The target was a CooT family nickel-binding protein from Candidatus Bathyarchaeota.

Target sequence: MKVNVMCEFKVVLDGKTVYKDVIYAKADGKNVIVKDVLGATKTFENCQIAEINVSSETLTLTSKSS

Starting binder: NKAAMRGFKKAAMVATGLKLGVPVKVSFKLLDEILRDIEREAKKNPSPIKDKAVSIFSQIVNAIKNGASEDEKKRLASQFVDLFEELWAQQ

In silico complex, binder last:
Amino acid sequence: MKVNVMCEFKVVLDGKTVYKDVIYAKADGKNVIVKDVLGATKTFENCQIAEINVSSETLTLTSKSS
Amino acid sequence: NKAAMRGFKKAAMVATGLKLGVPVKVSFKLLDEILRDIEREAKKNPSPIKDKAVSIFSQIVNAIKNGASEDEKKRLASQFVDLFEELWAQQ
Repeated sequence: MKVNVMCEFKVVLDGKTVYKDVIYAKADGKNVIVKDVLGATKTFENCQIAEINVSSETLTLTSKSS
Repeated sequence: NKAAMRGFKKAAMVATGLKLGVPVKVSFKLLDEILRDIEREAKKNPSPIKDKAVSIFSQIVNAIKNGASEDEKKRLASQFVDLFEELWAQQ
């Protein structure tokens, strides 16, 4: 079972864990799009990627301010 | 080994950060560990895609350690992400 044995990146948005099991991410300038281990995608609107921390397996997003 | 697929996922996230130009927090020691893990997986369950991915990630590790240009790091990173997506699709 792939899901059971996979340790994947979590997504932290403004200090709160909002998603998990991410295997890749991309940014299109306004939004961040992530894909999880099941092939599902999730779009975080009006965000940017602030940091990728490999040790903690954490993708940190911040909201774009107006 | 199941742990070795973790290596490819970590490598893919390093590459994703480089491709996007985002800060990537990773030590040289952890980069070496990731490379070792994916090398082990490529030996245990060989495939041309894994072999190419290991080669590209080795170049990424060297580029990070040697302070290569942002353009070179992005080029290598983009190649790795493409290989990883193909590798993952085969799972």

None of these binders was made or assayed, so every structure and every effect on binding is a prediction.

Step 1 made the binder swaps V22→F and Q91→L, and predicted binding was far weaker than for the start, which remained the reference. Loop residue V22 had rested against target I49, while Q91 had no lasting contact. The variant could not be placed reliably on the target, perhaps because the ring crowded the loop.

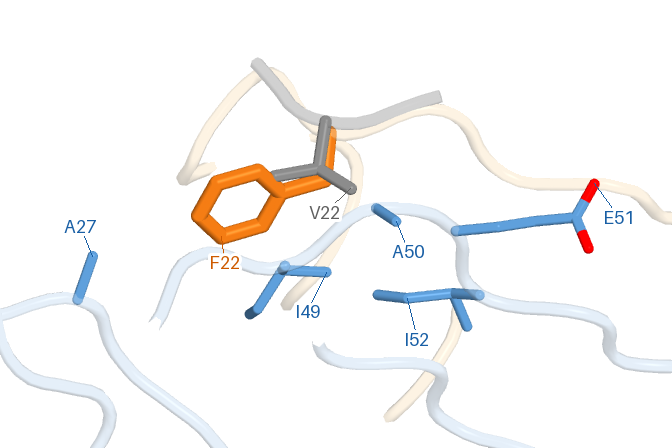
V22→F is shown near target A27, I49 and I52, with the old side chain gray, the new one orange and target residues blue. Each close-up shows one of several predicted models, with close polar atoms joined by dashes; the description keeps to bonds found in a majority of the models.

Step 2, R6→M with L30→F, scored below the reference. In helix 1, M6 added target V5 and M6 to the existing contact with target C7. In helix 2, F30 kept target V54 but lost S55. Binder K10 also lost its salt bridge to target E57, and these losses may have outweighed the new packing.

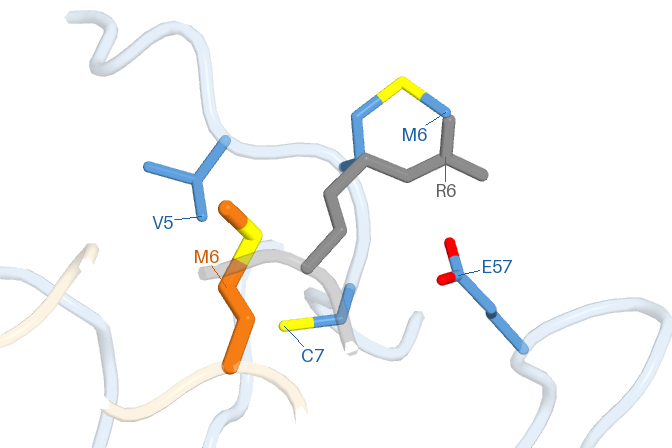
R6→M is shown with target V5, M6, C7 and E57.

With G17→Y and P23→N in step 3, predicted affinity decreased sharply. G17 in helix 1 had grazed target I52, and the backbone of loop residue P23 had hydrogen-bonded to that same strand residue. No dependable complex emerged. Tyrosine may have lacked room, or losing proline may have loosened the loop.

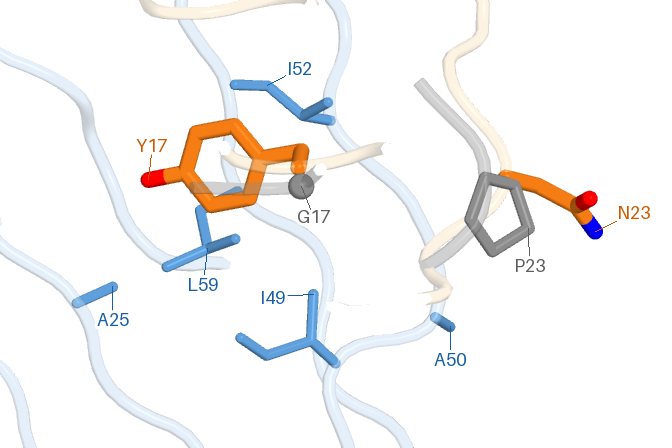
G17→Y and P23→N appear beside target A25, I49 and I52.

Step 4 introduced R6→K and K10→P, and the modelled interaction got stronger. Position 6 traded its packing against target C7 for a glancing contact with target V5. P10 took up the contact with target C7, giving up lysine's salt bridge to target E57. A compact nonpolar residue may have suited this spot better than a long charged one, though neither swap was isolated. This became the reference.

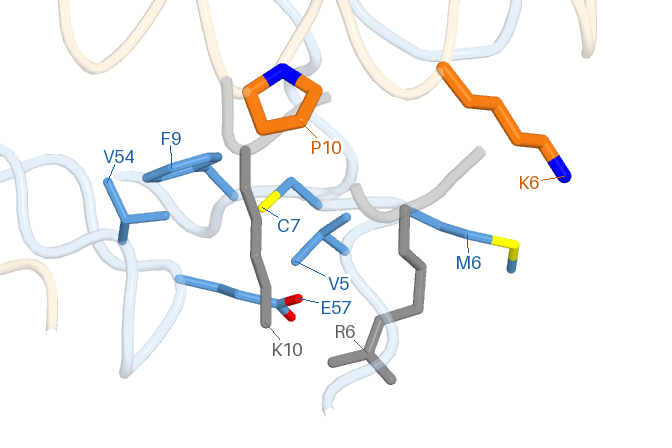
R6→K and K10→P are drawn with target V5, C7 and E57.

Predicted binding was much weaker in step 5, which combined V22→F with P23→L. The original pair had supplied packing against target I49 and a backbone bond to target I52. The variant found no convincing placement, suggesting that this loop tolerated extra bulk or flexibility poorly.

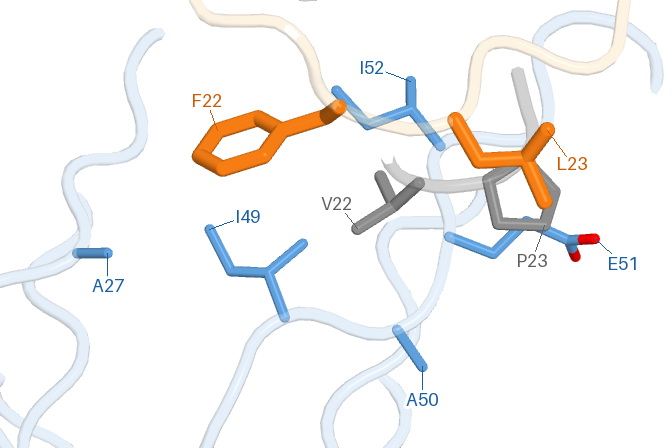
V22→F and P23→L are shown along target I49 to I52.

Step 6 paired K25→L with W88→D, and predicted affinity was lower. In the loop, L25 kept the backbone bonds to target I52 and V54 but could not form lysine's salt bridge to target E51. In helix 4, W88 had lain against target I23 and K35, whereas D88 only formed a salt bridge with the latter. An ion pair may have been poor compensation for lost nonpolar contact.

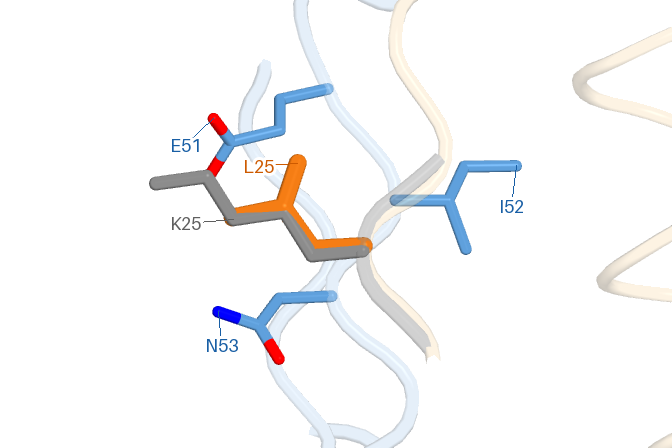
K25→L appears with target E51, I52 and N53.

After K65→L and F84→Y in step 7, the modelled interaction got weaker. Position 65 in helix 3 had no persistent target contact in either form, and both rings at position 84 in helix 4 leaned on target Y24. The contacts did not explain the decline.

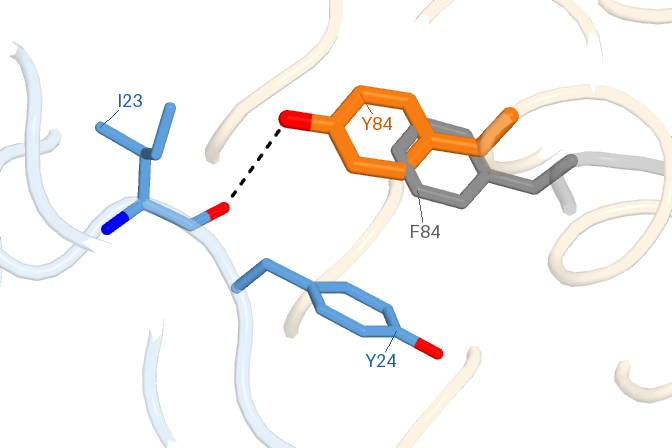
F84→Y is shown beside target I23 and Y24.

Step 8, V24→Q with E85→H, scored far below the reference. Loop position 24 still only brushed target I52 and V54, while H85 in helix 4 replaced a hydrogen bond to target Y24 with packing. Helix 1 gained contacts with target C7, V22 and V54, but its L20 left target A27. The lost hydrogen bond or a polar amide beside nonpolar residues could have been responsible.

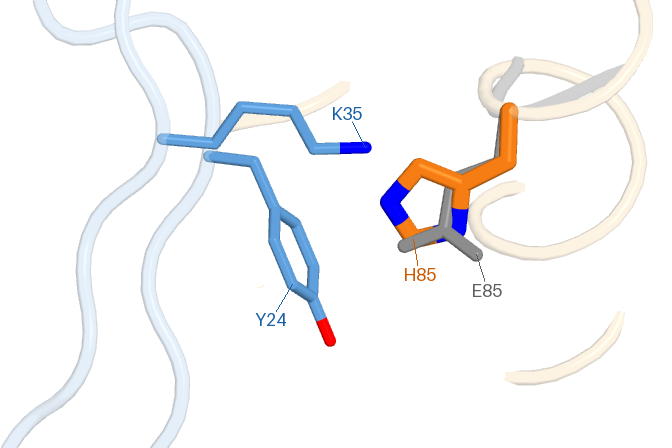
E85→H is drawn near target Y24 and K35, with the old binder overlaid on the new pose.

In step 9, P10→I and V24→F made predicted binding far weaker. P10 had sat against target C7, and V24 had lain just within reach of target I52 and V54. Both replacements were larger, so crowding was plausible, but there was no trustworthy bound structure to inspect.

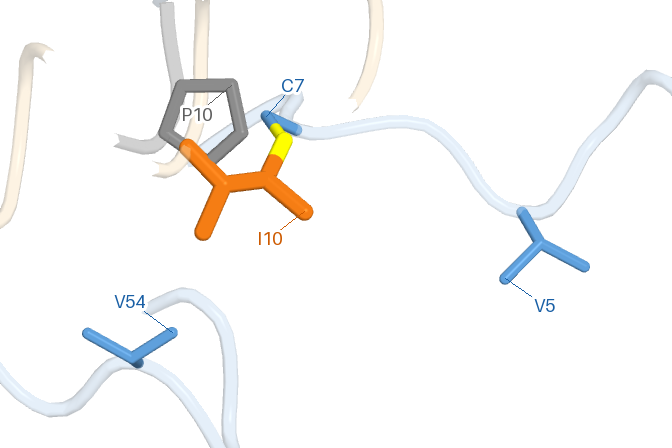
P10→I appears with target V5, C7 and V54.

Step 10 brought M13→F and W88→M, and predicted affinity increased. In helix 1, F13 retained methionine's contacts with target F9, Y24 and I52, lost A25, and added C7, V22 and I23. M88 touched target Y24 in place of I23 and K35, and binder K9 gained target C7. The broad ring probably filled the nonpolar strand surface more fully, although M88 could have contributed. Both swaps entered the reference.

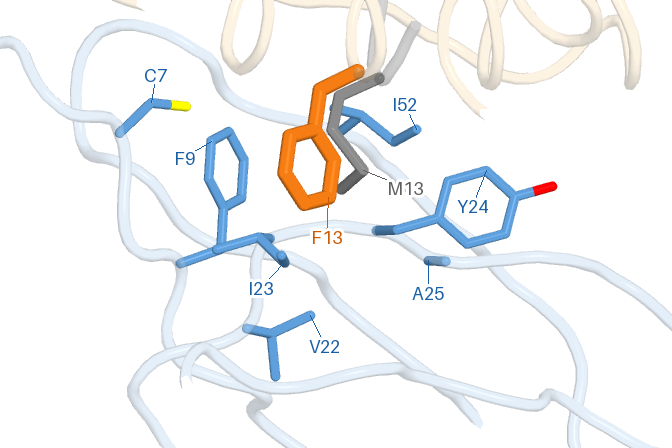
M13→F is shown among target F9, V22, I23, Y24 and I52.

P10→A and L20→I, both in helix 1, left predicted affinity essentially unchanged in step 11. A10 still met target C7, consistent with a small side chain sufficing there. I20 held target I49 but lost A27, and binder M88 slipped off target Y24. The reference was kept.

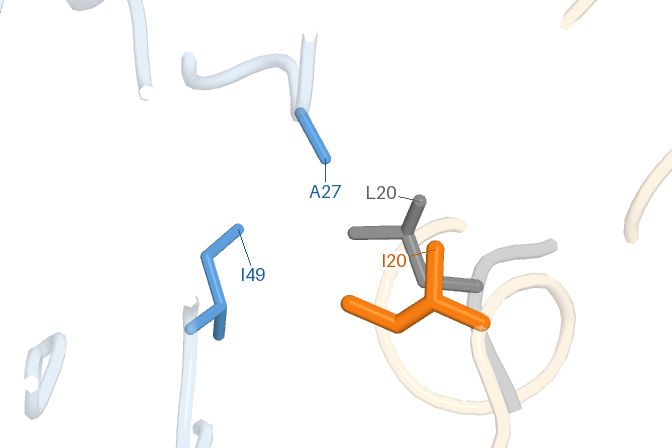
L20→I is drawn beside target A27 and I49.

With K6→R and K9→I in step 12, predicted binding was stronger. The restored R6 skimmed target V3, N4 and C7 instead of resting on V5. I9 in helix 1 kept target I23 and dropped C7, while binder K2 gained target V37. A branched hydrocarbon plausibly matched target I23 better than lysine had, but the effects were not separated. This variant became the reference.

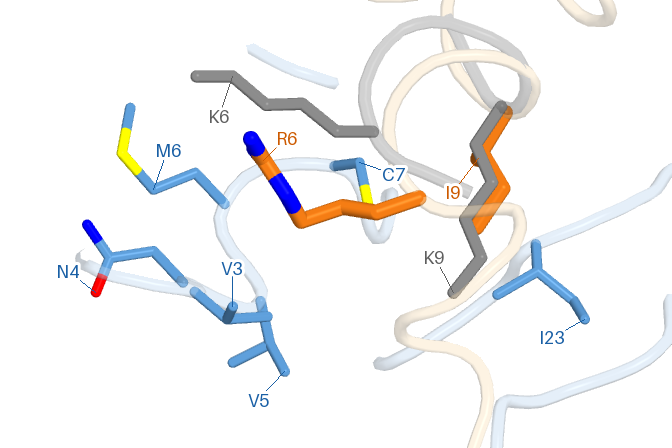
K6→R and K9→I appear with target V3, N4, V5, C7 and I23.

Step 13, K25→V with D51→Q, scored about level with the reference and was not retained. V25 preserved the packing against target E51 and N53 and the bonds to target I52 and V54, which used only backbone atoms. Binder position 51 in helix 3 stayed out of regular contact, and binder P10 lost target C7.

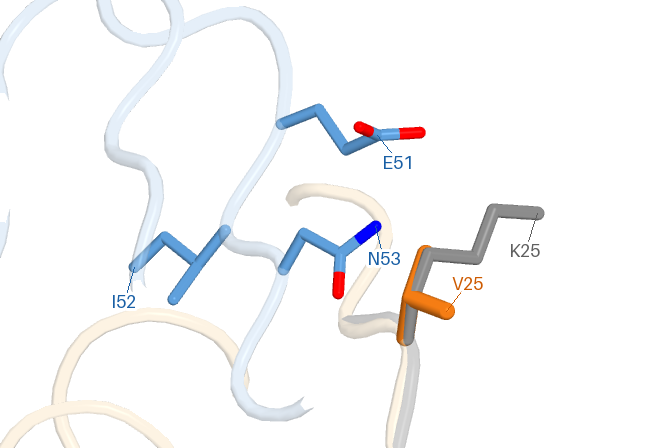
K25→V is shown against target E51, I52 and N53.

Step 14 combined V22→F with E85→Q, and the modelled interaction got much weaker. F22 reached target A27 as well as I49, while Q85 kept the hydrogen bond to target Y24 without the packing. Binder M88 gained target I23, but binder K2, P10 and T16 lost target V37, C7 and I52, respectively. Every variant carrying F22 had fared badly, suggesting that the ring disturbed the wider fit.

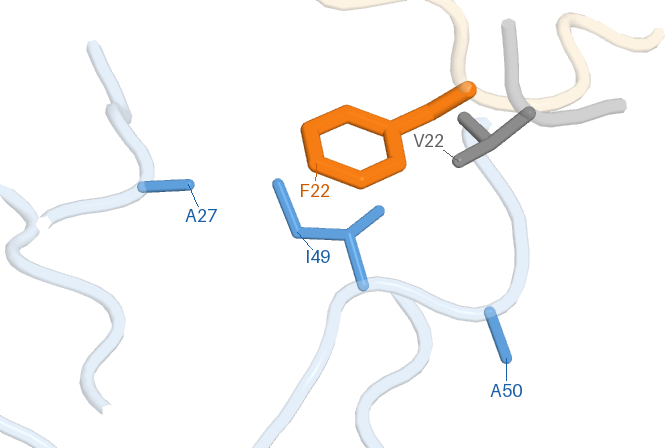
V22→F is drawn with target A27, I49 and A50.

Predicted affinity decreased with I9→Y and F13→Y in step 15. Y9 touched target M6 in addition to I23. Y13 picked up target C7 and hydrogen-bonded to the backbone of target V22 and Y24, residues against which phenylalanine had packed. Those bonds may not have repaid the cost of taking a hydroxyl out of water.

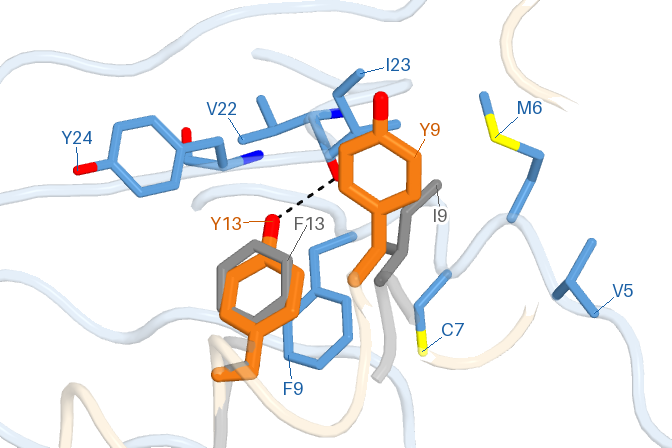
I9→Y and F13→Y appear among target M6, F9, V22, I23 and Y24.

For R6→N and F13→V in step 16, predicted affinity was far lower. N6 made no stable contact, and V13 retained only target F9 and I52. The binder shifted: its V22 gained target A50 and E51, while its K2, T16 and L20 lost target V37, I52 and I49. Valine was probably too short to anchor helix 1.

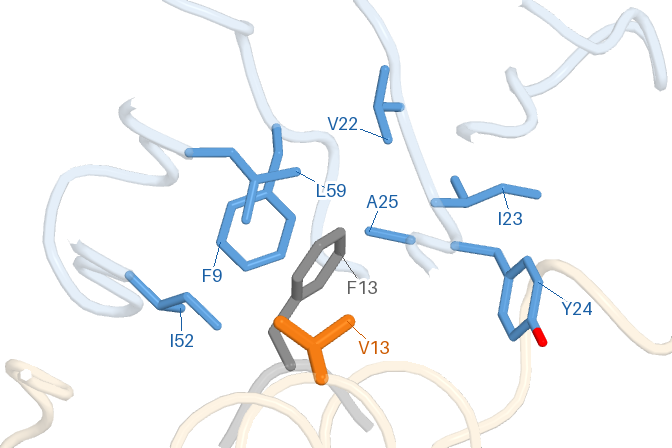
F13→V is shown with target F9, V22, I23, Y24 and I52.

Step 17, F13→N with K25→R, scored far below the reference. Of the ring's partners, N13 kept only target F9. R25 preserved lysine's contacts and added a salt bridge to target E51, so the small polar residue at position 13 was the likelier cause.

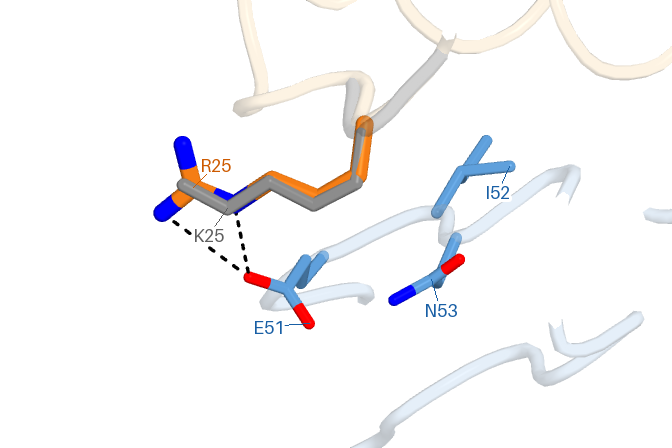
K25→R is drawn beside target E51, I52 and N53.

In step 18, K25→R with L30→H left predicted binding about the same, and the reference stood. R25 again formed a salt bridge with target E51. H30 kept target V54 but lost S55, and binder K2 lost target V37. Arginine's apparent harmlessness here pointed further to N13 as the problem in step 17.

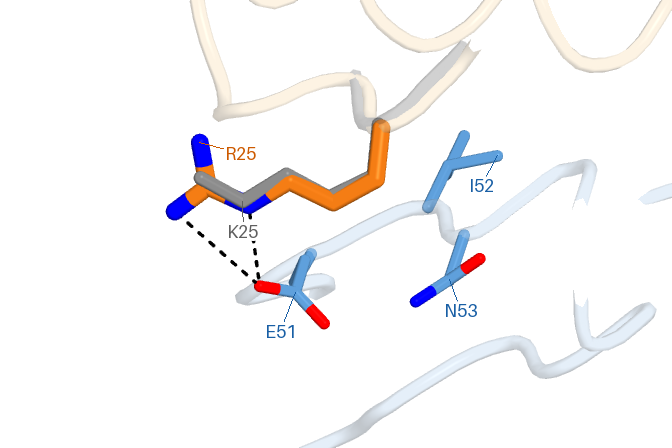
K25→R appears alongside target E51, I52 and N53.

The best design was that of step 12, with far higher predicted affinity than the start and a confidently modelled interface. Its net swaps were K9→I, K10→P, M13→F and W88→M.

Final binder: NKAAMRGFIPAAFVATGLKLGVPVKVSFKLLDEILRDIEREAKKNPSPIKDKAVSIFSQIVNAIKNGASEDEKKRLASQFVDLFEELMAQQ

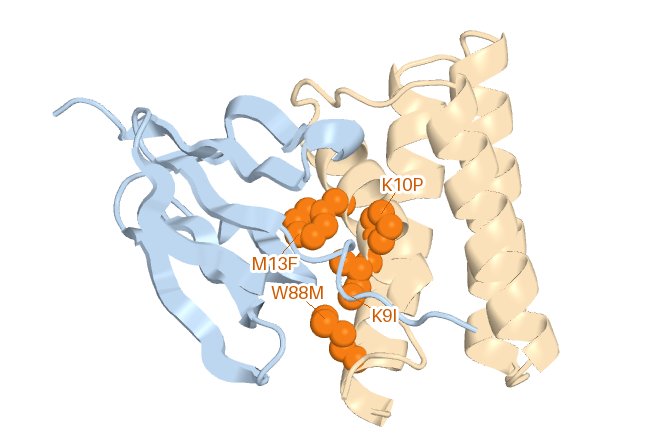
The whole final complex is shown with the target pale blue, the binder pale orange and side chains that differ from the start as orange spheres.

The predictions favored a binder that covered the target's nonpolar strand surface with helix 1, although paired swaps left each individual preference an inference. Phenylalanine suited position 13, spanning target F9, V22, I23, Y24 and I52. Beside it, the favored choices were isoleucine at position 9 against target I23 and a compact proline or alanine at position 10 near target C7.

In the binder's loop, positions 23 and 25 made backbone bonds to target I52 and V54. The predictions favored keeping binder V22, P23 and V24, while position 25 accepted lysine, arginine or valine. Binder L20 and L30 added nonpolar contacts but allowed some variation, and binder F84, E85 and M88 gathered around target Y24, with E85 supplying a hydrogen bond. The changes to avoid, each seen in variants with weaker predicted binding, were smaller or more polar residues at position 13, aromatic bulk at 17, 22 or 24, replacement of P23, glutamine at 24, tyrosine at 84, loss of E85 and aspartate at 88.